Ranking variants of a minibinder against MobC

The target is the plasmid mobilization relaxosome protein MobC from Bacillota.

Target sequence: MRQRNKQINIRLTEKDRTKIIKLATKSRCKSLTDYILDKALNKEIIQYDLHEINARLSKLGGELNHLVVLCHQGKIKLVNMTKYTKELEELQEALKNLK

Starting binder: LNEQLVSILRNLMFIMRLSFSLFELMEDREDKKEIAEFARKILRSAFEAADKIDPEDVEPYLDELDEMEKRLKEYEEEVA

A model of the two together, with the target as the first chain:
Amino acid sequence: MRQRNKQINIRLTEKDRTKIIKLATKSRCKSLTDYILDKALNKEIIQYDLHEINARLSKLGGELNHLVVLCHQGKIKLVNMTKYTKELEELQEALKNLK
Amino acid sequence: LNEQLVSILRNLMFIMRLSFSLFELMEDREDKKEIAEFARKILRSAFEAADKIDPEDVEPYLDELDEMEKRLKEYEEEVA
């Protein structure tokens, strides 16, 4: 079982304590403990909501569907996939980190 | 969680089908190649999502995913 059942005690100035809490609150980490472990262990934590991922994929699908329609109508003959590839790279990182 | 992952997989497969349509509609080899590269990334994400879904819930999609990979390989060979 991978429960966190050990502790380390540290002493901080009030200034440092406040700064660490503020930074952790601004991060996308789920807790102060997760933030500290990420920084101390040099672990990248990417936290994405599955709902957000699904919403962004639906938007991308709609945009591509529109391109397909325009191509079928003969209104465009060229596509630039750069925007869609960039959006996908962000989503792929989120999908890779699903636990 | 599992339902959201199935929804993600379905969206990725929809995007795959759109990418195939775009590939067939383009005439320029470089445009086709760019679409195939995009589709490869989408398919990779679809398999990653599928791996996280319970076997009972992913089973309906596996045959189509296999066909999509086979078709994408053909497209990639066309523009290689």

All structures and binding outcomes here are computer predictions, not measurements.

The L1G+L22V mutant is one to drop, predicted to bind far worse than the starting design. Originally, binder Leu1 rests against target Leu50, while Leu22, in the binder's first helix, meets target Leu67 and Val68. The mutant cannot be placed reliably on MobC. Both swaps remove nonpolar surface, a plausible cause, but their effects can't be separated.

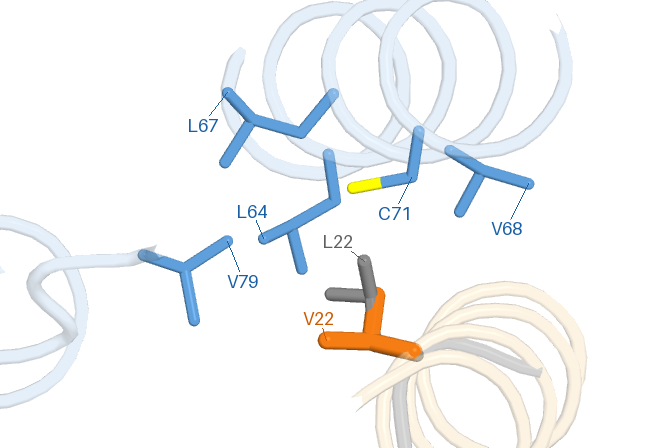
L22V laid onto the earlier pose near target Leu67 and Val68, with the old side chain gray, the new one orange and target residues blue. Here and below, any dashes link polar atoms that lie close in one sampled model; the text goes by what most predictions agree on, which may be fewer bonds.

L12F likely disfavors complex formation. Leu12, in the binder's first helix, contacts target Leu57, and phenylalanine keeps that contact while also reaching target Leu95. The contacts don't explain the decline, though the rigid ring may fit less comfortably.

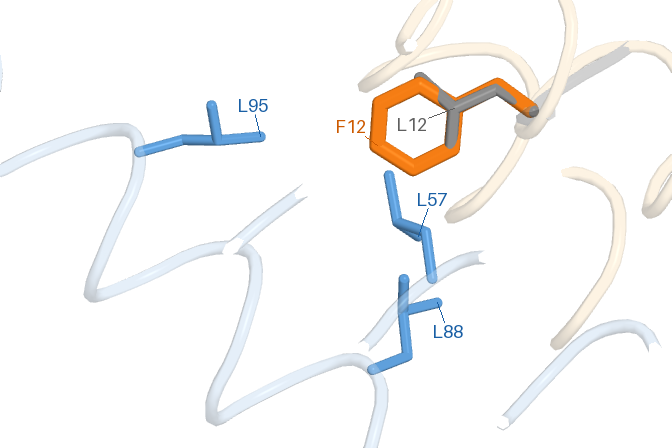
L12F with target Leu57, Leu88 and Leu95, the old binder laid onto the new pose.

For I8Q+D31F, the predicted strength of binding shrinks sharply. Binder Ile8 nestles against target Ile53, Asn54, Leu57 and Leu95, whereas glutamine manages only Leu95 and a backbone hydrogen bond to Asn54. Hydrogen bonds from binder Ser7 and Asn11 also vanish. In the binder's second helix, Phe31 sits closer to target Leu78 and Val79 than Asp31 did. The losses cluster around position 8, making it the likelier culprit.

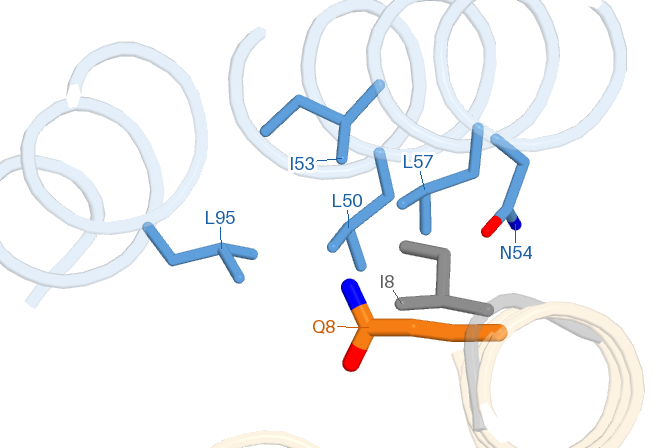
I8Q with target Ile53, Asn54, Leu57 and Leu95.

When L1I+I42M is modeled, the complex is strongly destabilized. Binder Leu1 ordinarily touches target Leu50, and Ile42, in the binder's second helix, touches target Leu88. Both replacements are hydrophobic too, and there is no trustworthy bound arrangement to show why they fare so badly.

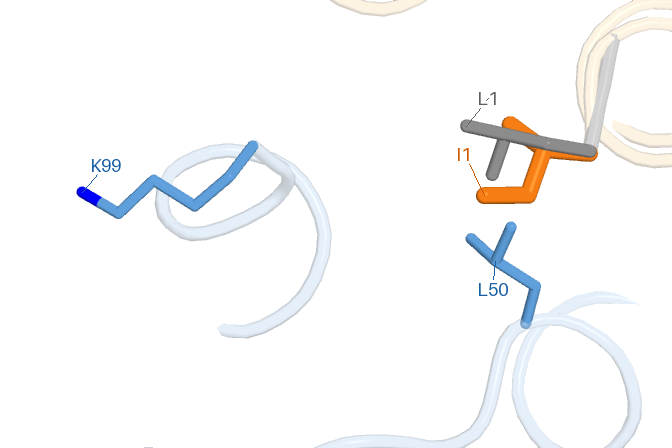
L1I laid onto the earlier pose, with target Leu50 and Lys99.

S7D+I15M is predicted to bind about as well as the working design, which is still the starting sequence. In the binder's first helix, Asp7 gives up serine's hydrogen bond to target Asn54. Binder Met15 keeps isoleucine's contacts with target Leu60 and Gly61 but trades Leu57 for Leu64, and binder Phe14 leaves target Gly61. This stretch seems to tolerate some repacking, but neither swap is kept.

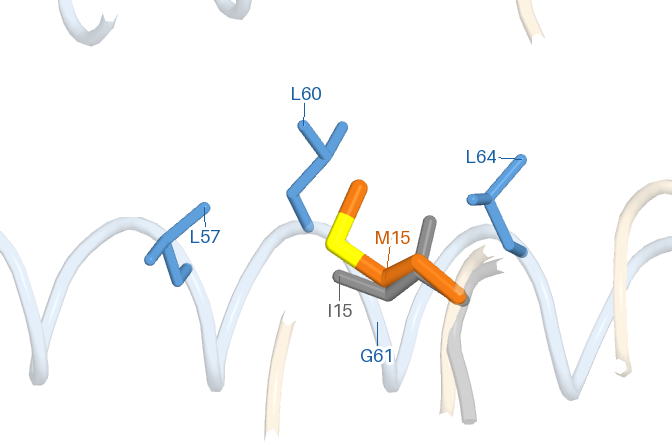
I15M with target Leu57, Leu60, Gly61 and Leu64.

The D31N mutant is a keeper, predicted to bind better. Binder Asp31 only grazes the target loop at Lys77, Leu78 and Val79. Asparagine settles against Leu78 and Val79 and hydrogen bonds to the Val79 backbone, while binder Met26 and Asp28 pick up target Leu78. A neutral amide can donate to a backbone carbonyl and costs less to bury than a carboxylate, either of which could help. This becomes the working design.

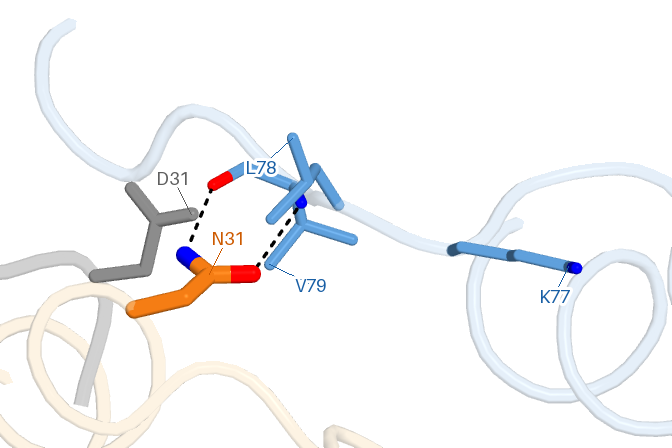
D31N with target Lys77, Leu78 and Val79.

L22Y+F38Y likely disfavors complex formation, and heavily. Binder Tyr22 retains target Val68 but leaves Leu67 for Cys71 and Val79. Tyr38, in the binder's second helix, has the same target partners as phenylalanine: Leu64, Met81, Tyr84, Thr85 and Leu88. Binder Ile8, Ser21 and Asn31 all lose some packing. Extra bulk at 22 or a buried hydroxyl at 38 could be unsettling the fit.

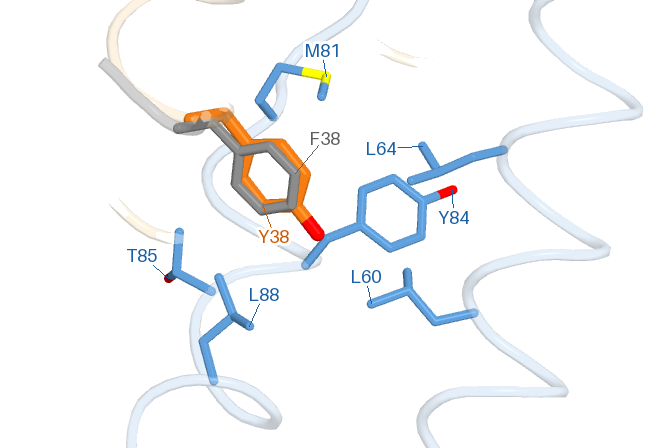
F38Y with target Leu64, Met81, Tyr84, Thr85 and Leu88.

For L1S+K52M, the computed strength of binding grows. Binder Lys52, in the second helix, only brushes target Leu95 in the working design, whereas methionine lies against target Lys99. Binder Ser1 mostly relinquishes target Leu50, and binder Asn11 loses its hydrogen bond to target Ser58. Removing a positive charge near a target lysine may be the benefit, though neither swap is tested alone. Both join D31N in the working design.

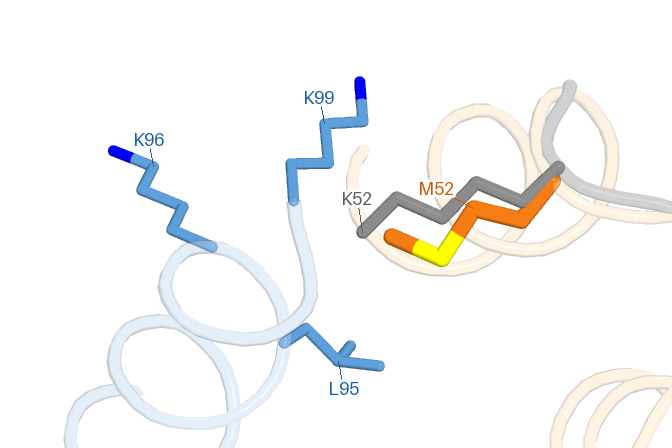
K52M with target Leu95, Lys96 and Lys99.

When F14Y is modeled, the complex is essentially unaffected. Either ring in the binder's first helix covers target Gly61, where the lack of a side chain leaves room. Tyrosine adds a hydrogen bond to target Asn65, which may merely replace bonds to water. Phe14 stays.

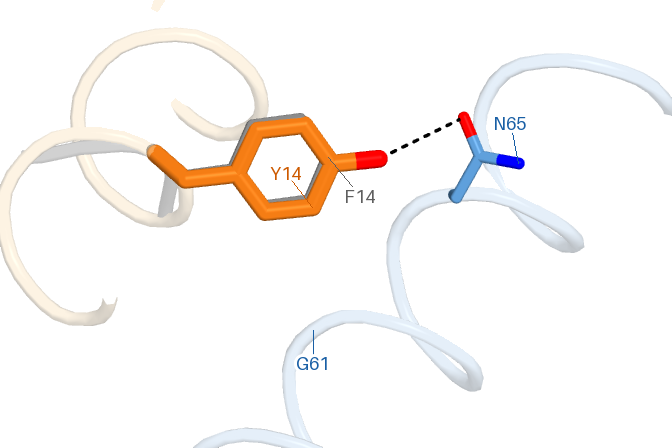
F14Y with target Gly61 and Asn65.

I35H behaves in the prediction much like the working design. However, the binder docks differently: its second-helix Ile35 lies against target Val79 and Met81, while histidine hydrogen bonds to distant target Asn54. The tie therefore says little about histidine in the original site, and the swap is not kept.

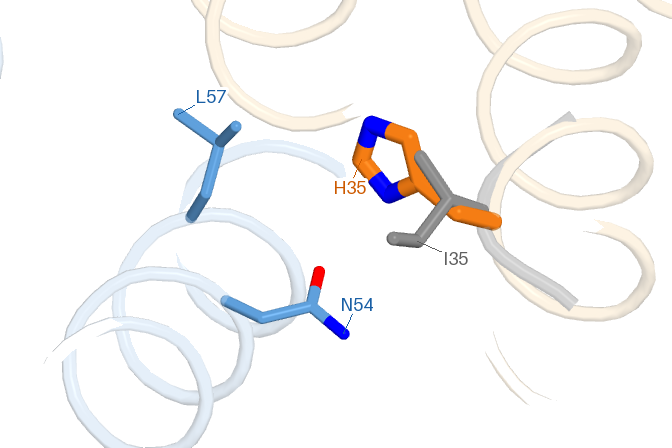
I35H with target Asn54 and Leu57, the old binder laid onto the new pose.

The I8S+N11D mutant gets dropped, with weaker binding expected. Binder Ser8 hydrogen bonds to target Asn54 but loses isoleucine's packing against target Leu50, Ile53, Asn54 and Leu57. Binder Asp11 still touches target Leu57, though neither it nor binder Ser7 now bonds to Asn54. Lost hydrophobic cover and disrupted hydrogen bonding may both contribute.

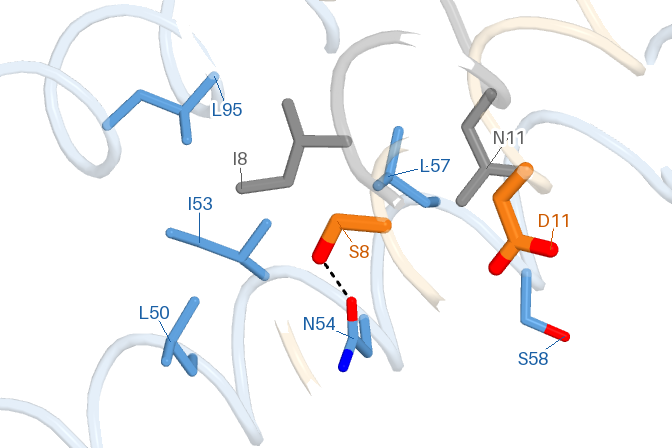
I8S+N11D with target Leu50, Ile53, Asn54 and Leu57.

F14P+I35M likely disfavors complex formation by a wide margin. Binder Pro14 loses the ring's contact with target Gly61, and binder Met35 keeps target Met81 but not Val79. Other first-helix contacts reshuffle. Proline lacks the backbone NH that a helix relies on, so distortion is a reasonable suspicion, although Met35 may share the blame.

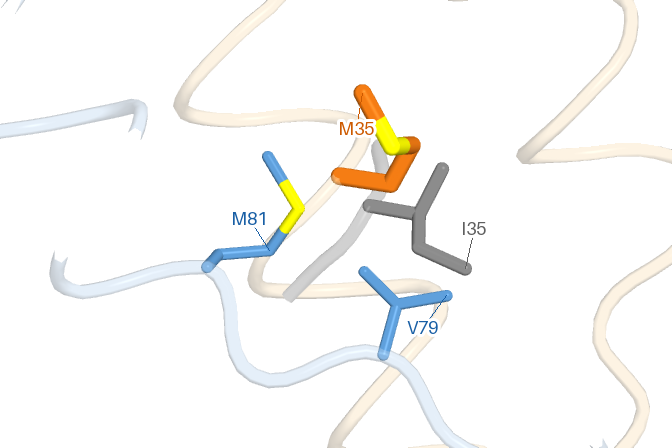
I35M with target Val79 and Met81.

For S1D+E34F, predicted binding weakens. Binder Asp1, like serine, only skims target Leu50, now also brushing target Lys43 and Gln47. In the binder's second helix, Phe34 still leans on target Met81 but lacks glutamate's hydrogen bond to that residue's backbone. The missing bond is a plausible cause, with the new terminal charge another possibility.

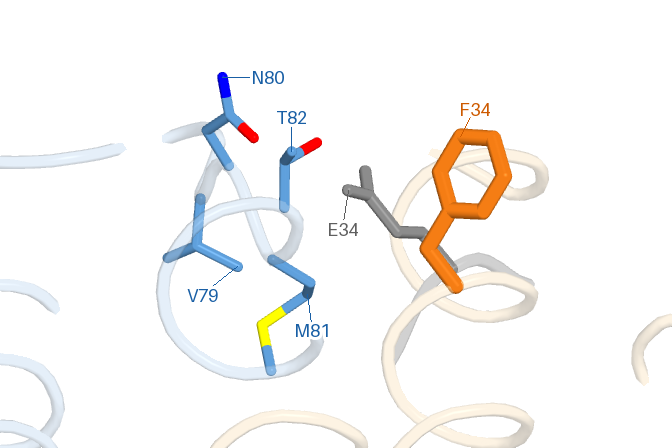
E34F with target Val79, Asn80, Met81 and Thr82.

When Q4N+M26Y is modeled, the complex is greatly destabilized. Binder Asn4 keeps target Leu50 but loses the backbone hydrogen bond that Gln4 makes with target Asn54. In the loop after the binder's first helix, Tyr26 retains methionine's contacts with target Cys71, Lys77 and Val79 but misses Leu78. A flexible chain may follow this target loop better than a ring does, though either swap could be responsible.

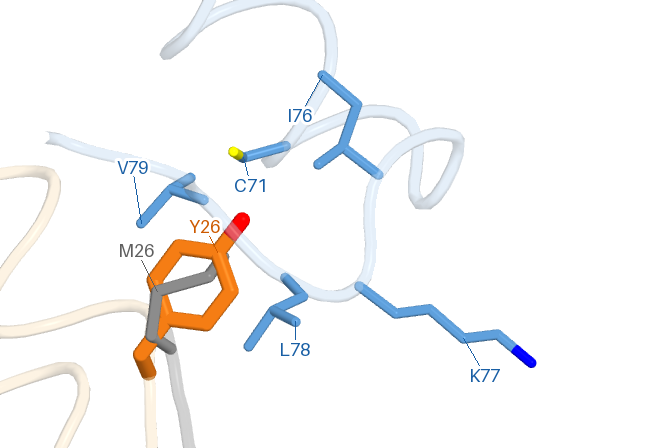
M26Y with target Cys71, Lys77, Leu78 and Val79.

F38I behaves as a compromised binder in the prediction. Isoleucine still meets target Met81, Tyr84, Thr85 and Leu88 but no longer reaches Leu64, and binder Leu5, Ile8 and Asn31 lose some packing. Phenylalanine appears to have the length to bridge the two target helices.

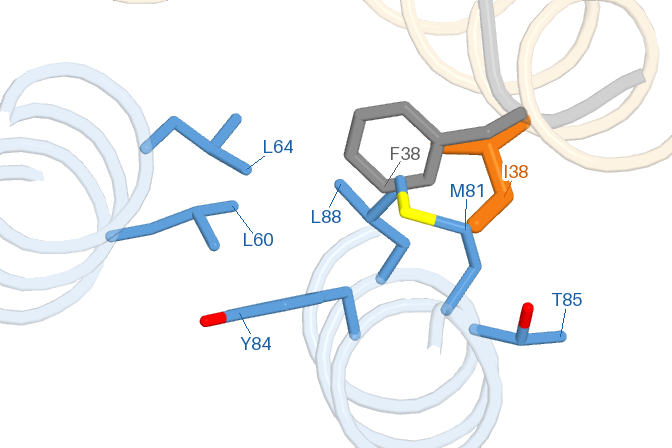
F38I with target Leu64, Met81, Tyr84, Thr85 and Leu88.

The N31T+A80S mutant brings no real predicted gain or loss. Binder Thr31 only grazes target Leu78 and Val79, without asparagine's hydrogen bond, while binder Leu22 gains target Cys71 and Val79. The binder's terminal residue 80 makes no consistent contact either way. This suggests that shedding the charge at 31 matters more than the bond, unless the repacking compensates. Neither swap is kept.

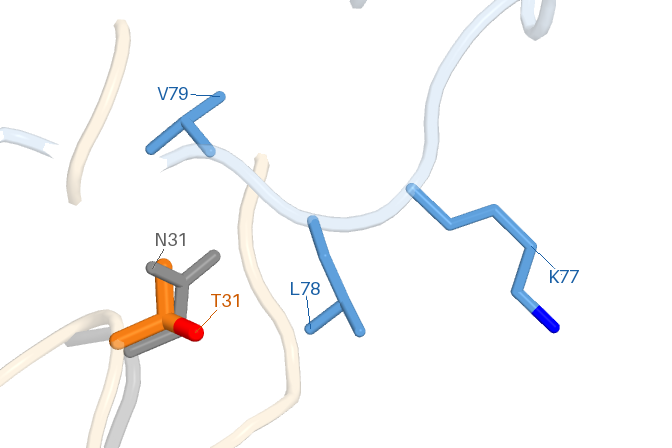
N31T with target Lys77, Leu78 and Val79.

I42K likely disfavors complex formation. Binder Ile42 sits against target Leu88, whereas the mutant docks differently, with lysine touching target Gly61 and hydrogen bonding to its backbone. A charge probably suits the original hydrophobic site poorly.

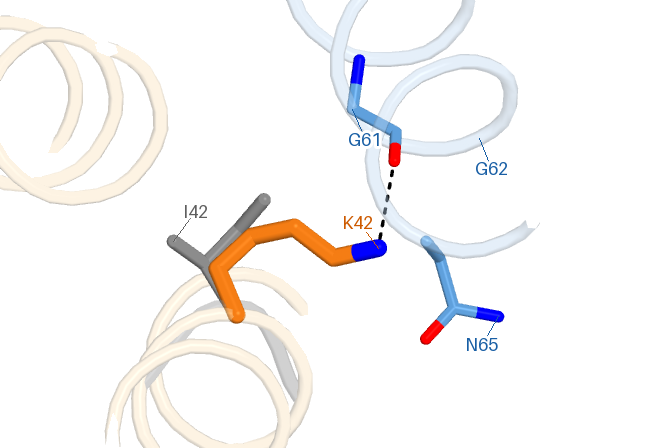
I42K with target Gly61, Gly62 and Asn65, the old binder laid onto the new pose.

For I42V, the expected strength of binding persists. The binder shifts, leaving Val42 away from target Leu88 and just within reach of target Asn65. Binder Lys41 and Ser45 lose their hydrogen bonds to target Gln92. The contacts don't explain why this is tolerated, and Ile42 stays.

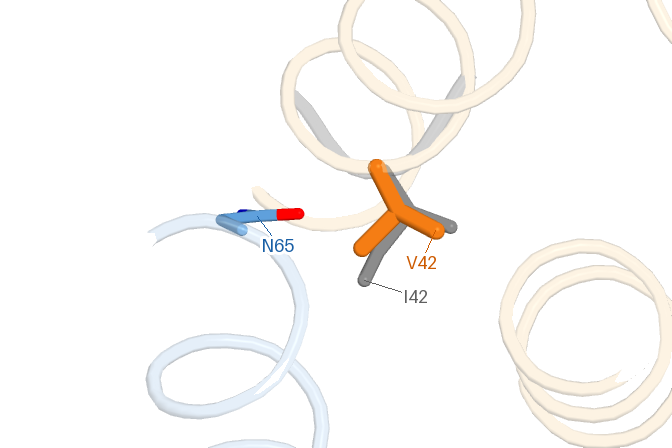
I42V with target Asn65, the old binder laid onto the new pose.

When Q4M+N31D is modeled, the complex is severely destabilized. Binder Met4 spreads over target Leu50, His51 and Asn54, but binder positions 4 and 8 lose their backbone hydrogen bonds with Asn54. Binder Asp31 loses asparagine's packing and its bond to target Val79, and binder Met26 lets go of target Leu78. Undoing the helpful D31N probably accounts for some of the fall, leaving the share of Q4M uncertain.

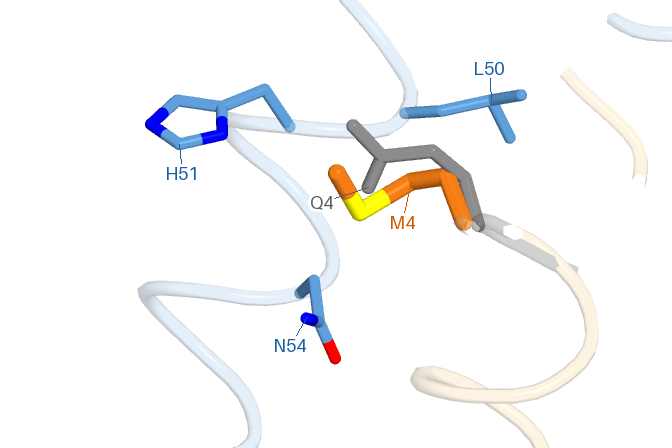
Q4M with target Leu50, His51 and Asn54.

The best design overall is L1S+D31N+K52M, predicted to bind far better than the start, with a confidently modeled interface.

Final binder: SNEQLVSILRNLMFIMRLSFSLFELMEDRENKKEIAEFARKILRSAFEAADMIDPEDVEPYLDELDEMEKRLKEYEEEVA

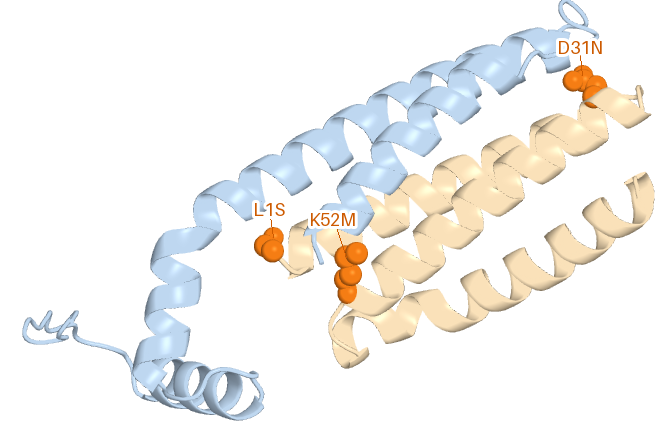
The final complex, with the target pale blue, the binder pale orange and the L1S+D31N+K52M side chains as orange spheres.

Against MobC, the predictions favor a hydrophobic face on two helices, edged with hydrogen bonds. On the binder's first helix, aliphatic Ile8, Leu12, Ile15, Leu18, Leu22 and Leu25 follow the target from Leu50 to His72. Neutral polar Gln4, Ser7 and Asn11 on the binder surround target Asn54, and either phenylalanine or tyrosine at 14 covers target Gly61. On the binder's second helix, Phe38 spans target Leu64 and Leu88, flanked by nonpolar Ile35 and Ile42, while binder Lys41 forms a salt bridge with target Glu89.

At the target loop around Val79, the predictions favor a small neutral polar residue at binder position 31. Binder Met26, Glu34 and Met52 are also worth retaining, though their support, like that for Ile8 and Leu22, comes from paired swaps. The clearest things to avoid in the binder are aspartate at 31, phenylalanine at 12, isoleucine at 38 and lysine at 42. Paired swaps also argue against polar residues at 8, size changes at 22 and proline within the first helix.